Side-chain choices for a minibinder against an mRNA interferase

The target is an mRNA interferase, possibly a single domain of it, from unclassified Candidatus Melainabacteria: MAKSLSFYRPRRSEVWIVELDPTRGHEIQKTRYCLVIQSDVLNKRLPTFIIAPITSIVREDWHPIGIVLKKGEGGLTKESQVMLNQIKAADITRFKRKTGKLNDATMKQINESLNFVLSLE

The starting minibinder has 70 residues: SEDERQDAAIQIALTMIQFMQYFQEAQRRGGDSEEIQREIERLMRIFQEAMRALRNGRFSMEEFARAIMQ

Predicted structure:
């Protein structure tokens, strides 16, 4: 199937396994945990969704551009870090499975990091 | 509210960055330069209007979404 059913659309704060394009000079990247950061008003209308990738490599000196997620949050199997400096857009057909959702306190940290990364006041 | 204004500013900025990346890739692939430039200009006007609306307290995410979709 080239895409998921059009009835369900990813929502902001959800964590999904998303198929990403390969990067130059690296092995073919297939799927990664990603956080949906696009507004639900846009999610209802646009064919693409803005996401932030999640890595299992956690570096404390990456605060505030990387937000640490505890094991279990969002359906993650280990402590992880959302990389707000690596946002990208993904077509709906690349979303494979929802694993969970971040809580409101964590999403507040995400918004604060985005404000910093985007140089917004 | 301040939270709503911040959320809107974040979403406008994220959308602008996504489109800039899209157009940079289209240029690298040898796309029609005049068509790409016209789309860039159209979207920049949409972003400028969105930021103006935000400053004036008139921003609507629905109107922004509609403008992007043409």
């Amino acid at each position: 199937m080239a895409k998921s059913l059009s009835f369900y659309r990813p929502r902001r704060s959800e964590v999904w396994i998303v198929e990403l394009d390969p990067t130059r000079g690296h092995e073919i990247q297939k799927t990664r945990y990603c956080l949906v950061i696009q507004s639900d008003v846009l999610n209802k209308r646009l064919p693409t969704f803005i996401i932030a990738p999640i890595t299992s490599i956690v570096r404390e000196d990456w605060h505030p551009i990387g937000i640490v997620l505890k094991k279990g949050e969002g359906g993650l199997t280990k402590e992880s870090q959302v990389m707000l400096n690596q946002i990208k857009a993904a077509d709906i057909t690349r979303f494979k499975r929802k694993t969970g959702k971040l809580n409101d306190a964590t999403m507040k940290q995400i918004n604060e990091s985005l404000n910093f990364v985007l140089s917004l006041e | 509210s301040e939270d709503e204004r911040q959320d809107a500013a974040i979403q406008i900025a994220l959308t602008m960055i996504q489109f800039m990346q899209y157009f940079q890739e289209a240029q690298r692939r040898g796309g029609d330069s005049e068509e790409i430039q016209r789309e860039i200009e159209r979207l920049m006007r949409i972003f400028q209007e969105a930021m103006r609306a935000l400053r004036n307290g008139r921003f609507s995410m629905e109107e922004f979404a509609r403008a992007i979709m043409q």

The site meets two binder helices. Helix 1 lays Ile10, Ala13 and Leu14 across a hydrophobic patch that includes target Ile37, Ile50, Leu114, Leu118 and Leu120. Helix 3 brings Met61, Glu62, Ala65 and Met69 against the target stretch from Ser39 to Leu46, which carries the positively charged Arg45.

Every binding call here is computed from predicted structures, and nothing is measured. Edits are always to the binder, and each step is built on and compared with the reference, the best design so far.

Step 1 is p.Ile17Val/p.Ile68Val, at residues that graze target Leu118 and Leu46, respectively. The predicted effect is unfavorable for binding. Val17 keeps its light contact, while Val68 has no consistent partner. Each valine is one carbon smaller, so lost reach is a plausible cause.

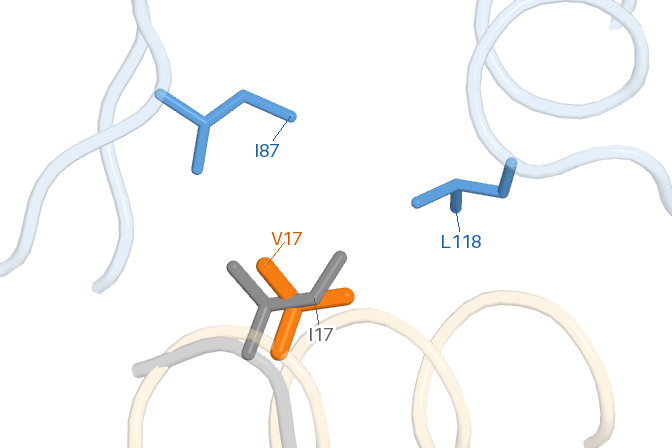
The p.Ile17Val edit, with the old side chain gray, the new one orange, and target Ile87 and Leu118 blue. Each close-up shows one of several predicted models, with close polar atoms joined by dashes; some don't hold up in repeat predictions, and the text doesn't count them.

Step 2 is p.Ala9Phe/p.Ile10Tyr. Binder Ala9 skims target Leu120, and Ile10 rests against target Asn111, Leu114 and Leu120. In silico, the pair should sharply lower affinity. The binder can no longer be placed reliably, so crowding by adjacent aromatic rings is only a guess.

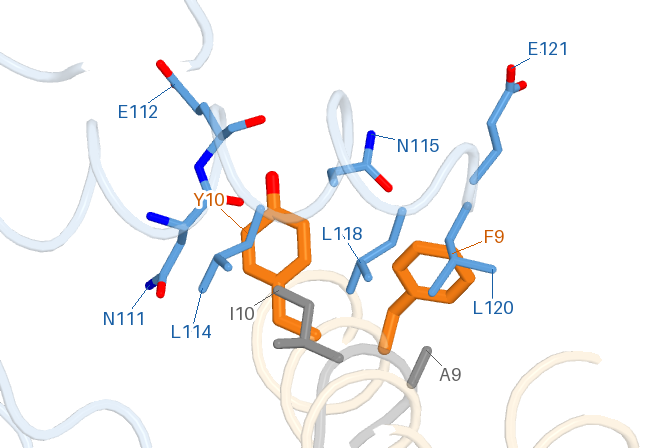
The p.Ala9Phe/p.Ile10Tyr edits among target residues including Asn111, Leu114 and Leu120.

Step 3, p.Asp7Glu/p.Phe64Ser, changes an aspartate in light contact with target Arg12 and Asn111 and a phenylalanine that brushes target Leu42. Due to these edits, the modelled interaction is severely undermined. No dependable binding arrangement emerges. Losing the ring might loosen the binder's own core, but the edits cannot be separated.

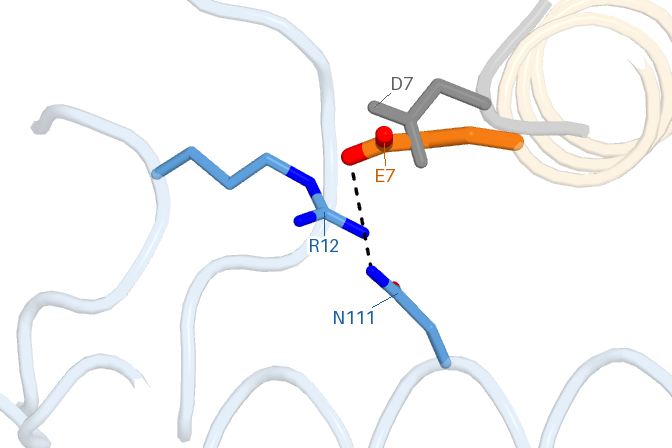
The p.Asp7Glu edit beside target Arg12 and Asn111.

Step 4 is p.Ala9Leu/p.Ile68Leu, where the old residues only just reach target Leu120 and Leu46, respectively. The computed call is favorable, and this becomes the reference. Binder Leu9 stays peripheral, but Leu68 now sits firmly against target Leu46. Moving the branch farther from the backbone may improve that fit, although leucine at position 9 could also contribute.

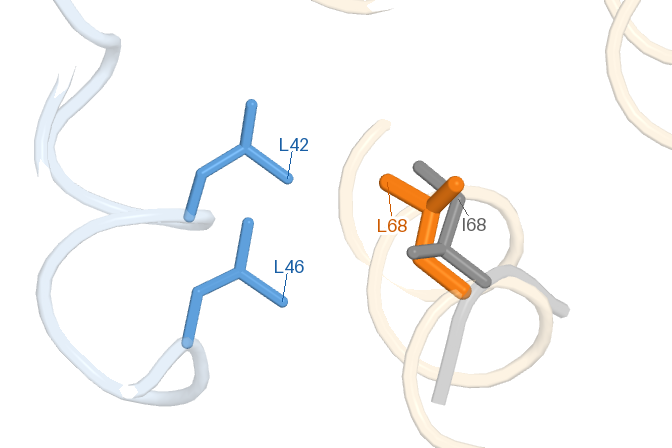
The p.Ile68Leu edit with target Leu42 and Leu46.

Step 5, p.Glu62Ala, replaces a glutamate that lies against target Val41 and forms a salt bridge with target Arg45. The predicted effect is strongly unfavorable. Alanine hardly reaches Val41 and cannot pair with the arginine, which probably explains the loss. Farther away, binder Gln18 trades its contact with target Lys88 and its hydrogen bond to the Ala89 backbone for a hydrogen bond to target Thr48.

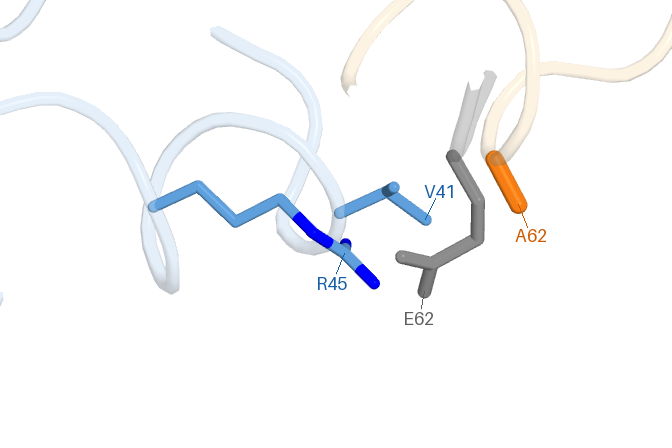
The p.Glu62Ala edit with target Val41 and Arg45.

Step 6 tries p.Glu62Gln at the same salt-bridging glutamate. In silico, this should lower affinity. Glutamine preserves the packing with target Val41, but the bridge goes, as does binder Ala65's contact with target Arg45. The penalty is milder than alanine's, suggesting that both length and charge count here.

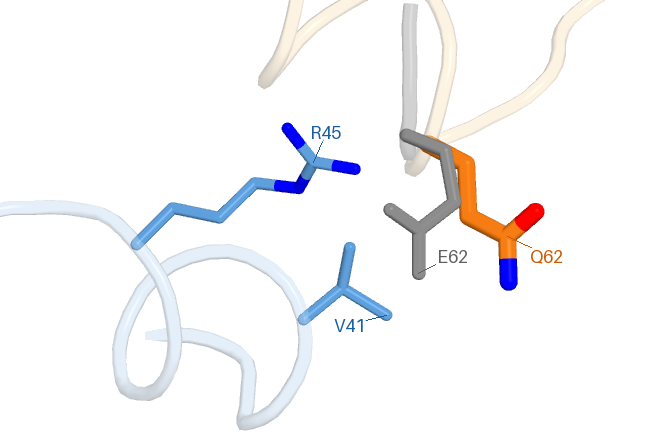
The p.Glu62Gln edit with target Val41 and Arg45.

Step 7 is p.Gln11Asn/p.Gln18Thr. Binder Gln11 hydrogen-bonds to the target backbone at Ile37 and Ser39, while Gln18 contacts target Ile50, Lys88 and Ala89. With these edits, the modelled interaction is essentially undisturbed, and the reference stays. Asn11 keeps the Ser39 bond, loses the Ile37 bond and meets target Leu42. Thr18 retains the packing without the Ala89 backbone bond, and binder Ala13 gains target Leu118. New packing may offset the lost hydrogen bonds.

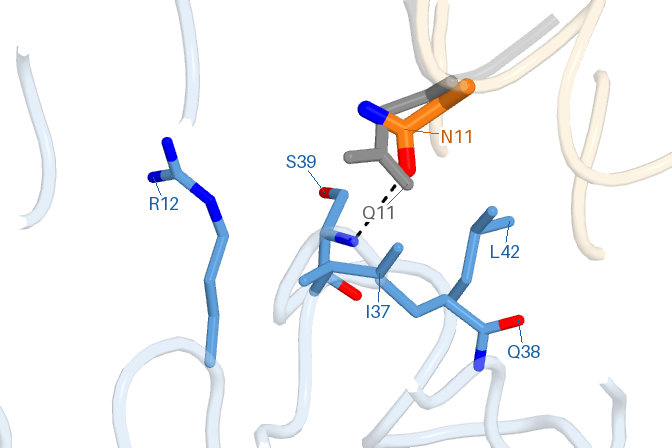
The p.Gln11Asn edit near target Ile37, Gln38, Ser39 and Leu42.

Step 8 is p.Met61Phe/p.Arg66Lys. Binder Met61 nestles among target Ser39, Val41 and Leu42, and Arg66 sits near the similarly charged target Arg45. The computed call is strongly unfavorable. Phe61 misses Leu42, while Lys66, still positive, grazes Arg45. A rigid ring may follow this surface less well than flexible methionine.

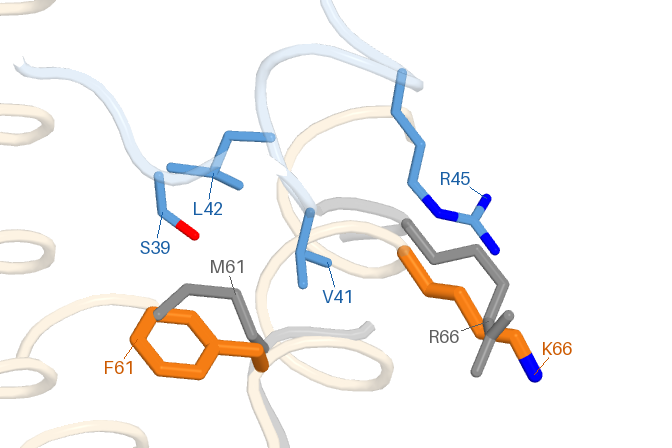
The p.Met61Phe/p.Arg66Lys edits with target Ser39, Val41, Leu42 and Arg45.

Step 9, p.Ala65Gln, lengthens a side chain lying directly against target Arg45. The predicted effect is strongly unfavorable. The binder's placement becomes uncertain. The helices probably approach too closely here to accommodate glutamine.

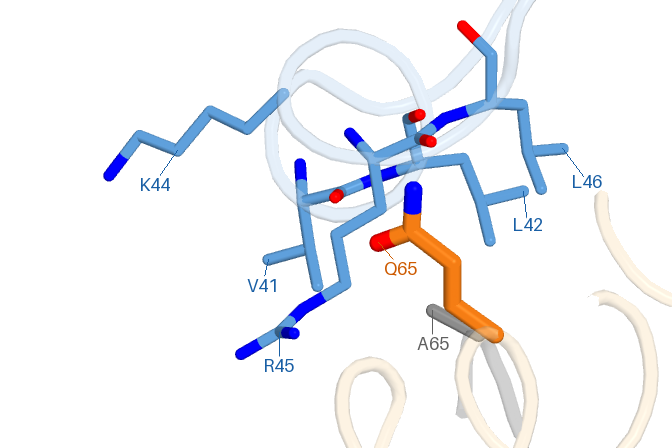
The p.Ala65Gln variant laid onto the earlier design's pose, near target Leu42, Arg45 and Leu46.

Step 10 is p.Ile10Arg/p.Arg66Asp. In the reference, binder Ile10 contacts target Leu114 and Leu120, and Arg66 still faces target Arg45. In silico, the pair should raise affinity, and it is carried forward.

Binder Arg10 keeps both leucine contacts, adds target Asn111 and Leu118, and hydrogen-bonds to target Asn115, despite the positive target Arg12 nearby. Its long stem can pack while its tip makes polar contacts. Binder Asp66 takes over the Arg45 salt bridge from Glu62, which now holds that arginine through packing and a backbone hydrogen bond, and binder Ala13 gains Leu118. Turning repulsion into attraction probably helps, but neither edit can claim the gain alone.

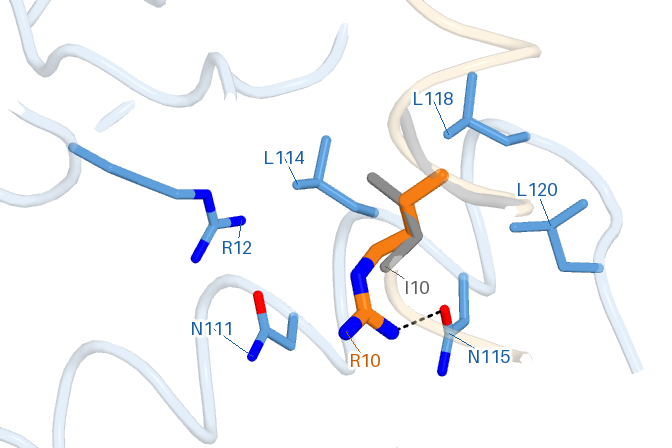
The p.Ile10Arg edit among target Arg12, Leu114, Asn115, Leu118 and Leu120.

Step 11, p.Arg10Ile/p.Glu62Arg, replaces the arginine bonded to target Asn115 and the glutamate against target Val41 and Arg45. Due to these edits, the modelled interaction is undermined. Binder Ile10 retains only target Leu114 and Leu120, while Arg62 loses Val41 and puts positive charge beside Arg45. Either change could account for the drop.

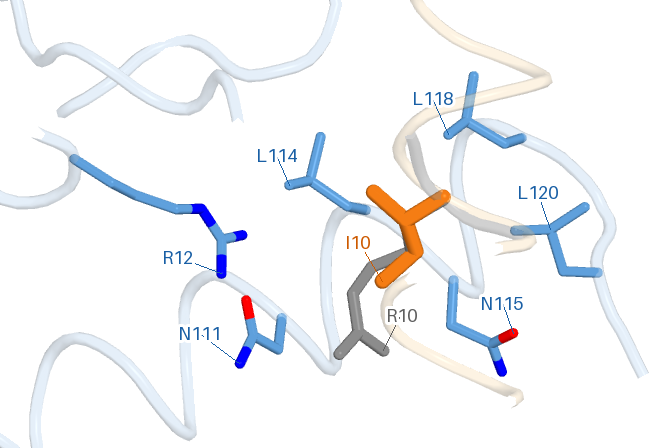
The p.Arg10Ile edit with target Leu114, Asn115, Leu118 and Leu120.

Step 12 is p.Arg10His/p.Gln11Trp, at the residues that hydrogen-bond to target Asn115 and to the target backbone at Ile37 and Ser39. The computed call is strongly unfavorable. The complex is too uncertain to show new contacts. Histidine may lack arginine's reach, and bulky tryptophan is unlikely to reproduce the bonds of glutamine's amide.

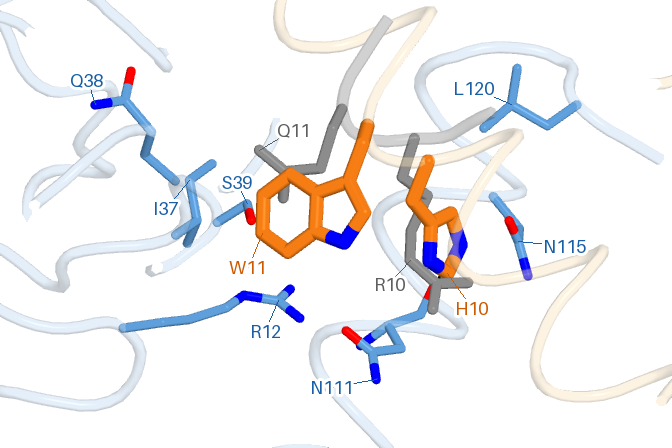
The p.Arg10His/p.Gln11Trp edits near target Ile37, Ser39 and Asn115.

Step 13 is p.Arg10Glu/p.Glu62Gln. Binder Arg10 spans the target surface from Asn111 to Leu120, and Glu62 meets target Val41 and Arg45. The predicted effect is strongly unfavorable. No trustworthy placement results. Glutamine at 62 already carries a cost in step 6, and glutamate at 10 may add to it by bringing charge close to the target's leucines.

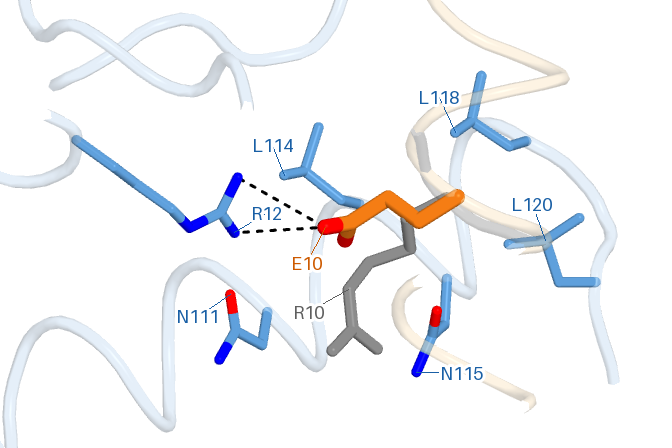
The p.Arg10Glu edit with target Arg12, Leu114, Asn115 and Leu120.

Step 14, p.Phe64Gln/p.Leu68Phe, alters residues resting on target Leu42 and Leu46, respectively. In silico, this should greatly lower affinity. The binding geometry is unresolved. A polar amide may suit the first spot poorly, and a ring may overfill the second.

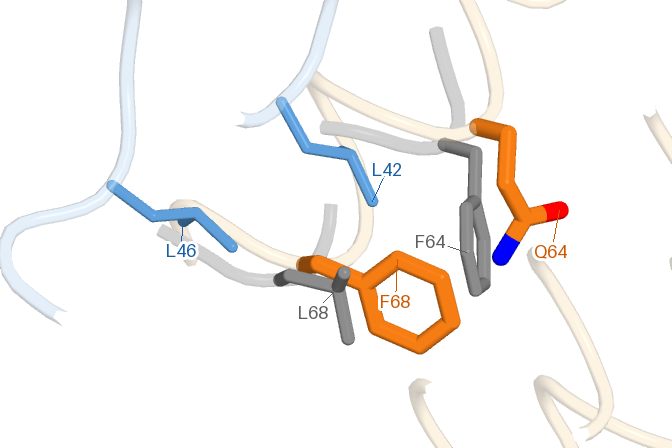
The p.Phe64Gln/p.Leu68Phe edits with target Leu42 and Leu46.

Step 15, p.Glu62Asp/p.Phe64Leu, shrinks the residue against target Val41 and Arg45 and the one against target Leu42. Due to these edits, the predicted interaction is undermined. Binder Asp62 forms a salt bridge with Arg45 but loses Val41, Leu64 has no lasting target contact, and binder Met69 loses target Pro47. The added charge pair apparently cannot repay the lost packing.

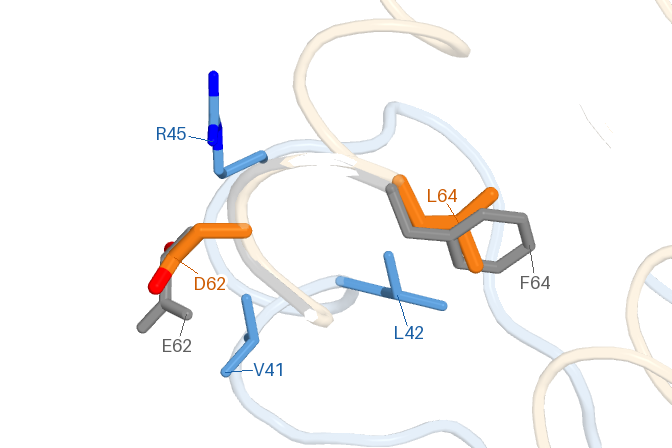
The p.Glu62Asp/p.Phe64Leu edits with target Val41, Leu42 and Arg45.

Step 16 is p.Met61Ser, at the methionine set among target Ser39, Val41 and Leu42. The computed call is strongly unfavorable. The binder has no well-defined position afterward. Since the edit comes alone, it suggests that methionine is a hydrophobic anchor that small, polar serine cannot replace.

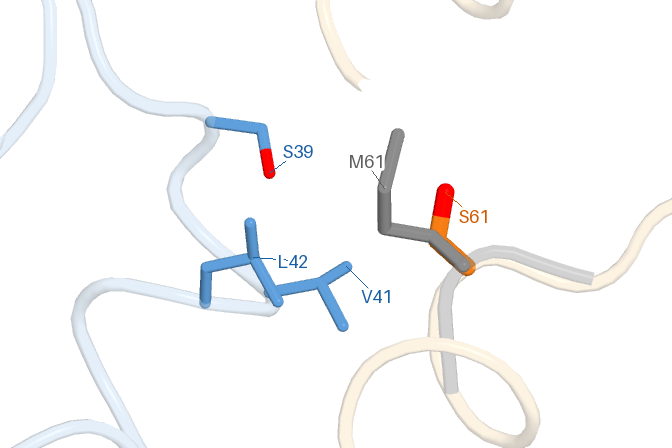
The p.Met61Ser edit with target Ser39, Val41 and Leu42.

Step 17, p.Gln11Asp/p.Met61Phe, changes that methionine along with the glutamine bonded to the target backbone at Ile37 and Ser39. The predicted effect is strongly unfavorable. Binder Asp11 hydrogen-bonds to Ser39 but loses the backbone bonds, and Phe61 keeps only target Val41. Binder Arg10 and Ala13 also lose target Leu118, and Leu14 loses target Ile87. New contacts from binder Gln6 to target Asn115 and from Gln18 to target Thr48 seem too little to compensate.

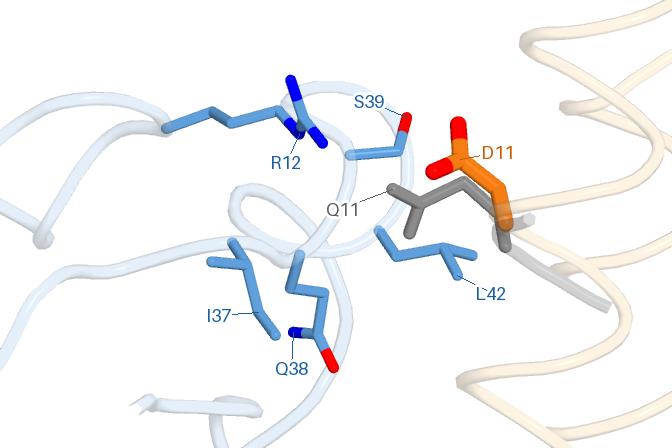
The p.Gln11Asp edit near target Ile37, Gln38 and Ser39.

Step 18 is p.Gln18Val, at a glutamine now lying against target Ile50 and Ala89. In silico, this should raise affinity, and it becomes the reference. Valine keeps both contacts and adds target Lys88, while binder Gln21 gains a hydrogen bond to the backbone of target Ile87. A compact nonpolar side chain probably suits this largely hydrophobic spot and lets the helix settle against it.

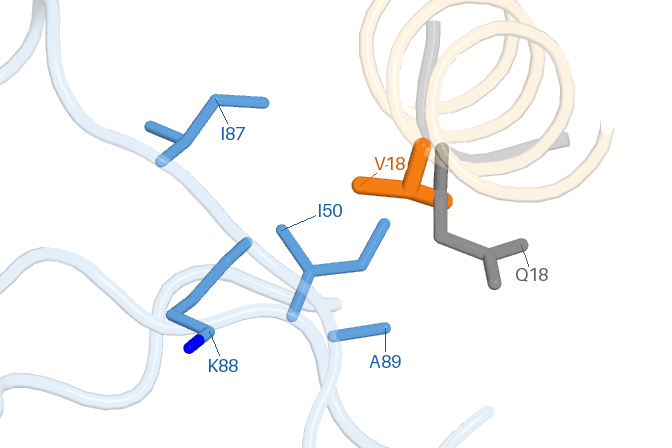
The p.Gln18Val edit with target Ile50, Ile87, Lys88 and Ala89.

Step 19 is p.Arg28Ser/p.Phe64Met. Binder Arg28 has no regular target partner, and Phe64 only brushes target Leu42 in this reference. The modelled interaction is essentially undisturbed, and the edits are not kept. Ser28 also stays clear of the target, while Met64 rests on Leu42, suggesting that a long hydrophobic chain can stand in for the ring.

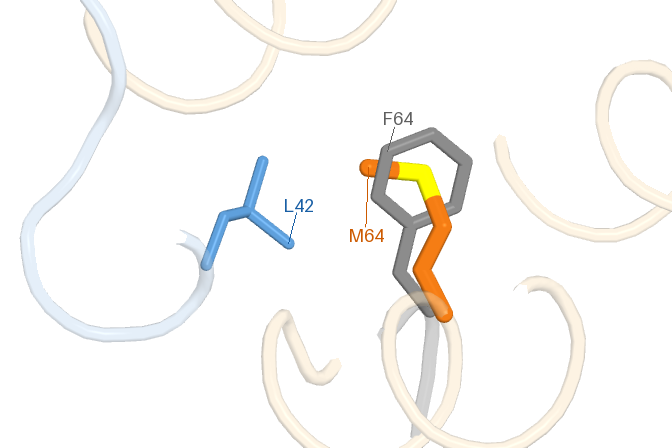
The p.Phe64Met edit beside target Leu42.

The best design overall comes from step 18. It carries p.Ala9Leu/p.Ile10Arg/p.Gln18Val/p.Arg66Asp/p.Ile68Leu, has a confidently modelled interface, and is predicted to bind far better than the start.

Its sequence is: SEDERQDALRQIALTMIVFMQYFQEAQRRGGDSEEIQREIERLMRIFQEAMRALRNGRFSMEEFADALMQ

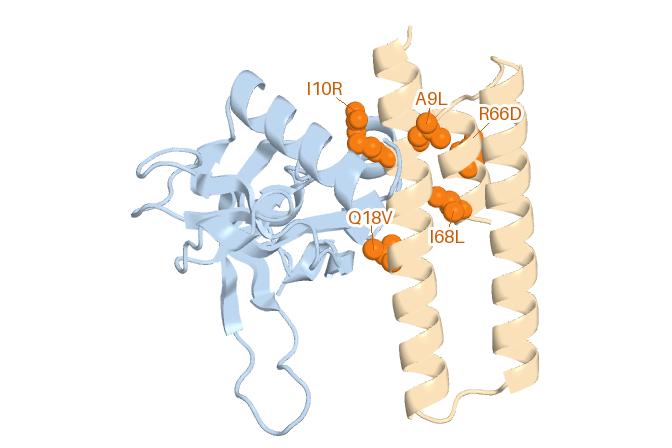
The final complex, with the target pale blue, the binder pale orange, and side chains that differ from the start as orange spheres.

On binder helix 1, the predictions favor a hydrophobic face with well-placed hydrogen bonds. Ala13, Leu14, Ile17 and a compact Val18 cover the patch around target Ile50, Ile87 and Leu118. Position 10 does well with arginine, which crosses the target's leucines to reach Asn115, though its gain comes in a pair. Glutamine at 11 bonds to the target backbone, as does Gln21, and asparagine at 11 is tolerated alongside Thr18.

On helix 3, they favor flexible methionine at 61, small alanine at 65, phenylalanine or methionine at 64, and leucine at 68, which joins Met69 against target Leu46. Target Arg45 is best met by acids, with glutamate at 62 long enough to cover target Val41 and aspartate at 66 making the salt bridge.

The clearest things to avoid, judging from single edits, are serine at 61, alanine or glutamine at 62, and glutamine at 65. With less certainty, predictions for paired edits also argue against aromatic rings at 9, 10, 11, 61 or 68, acids at 10 or 11, polar residues at 64, and positive charge facing target Arg45.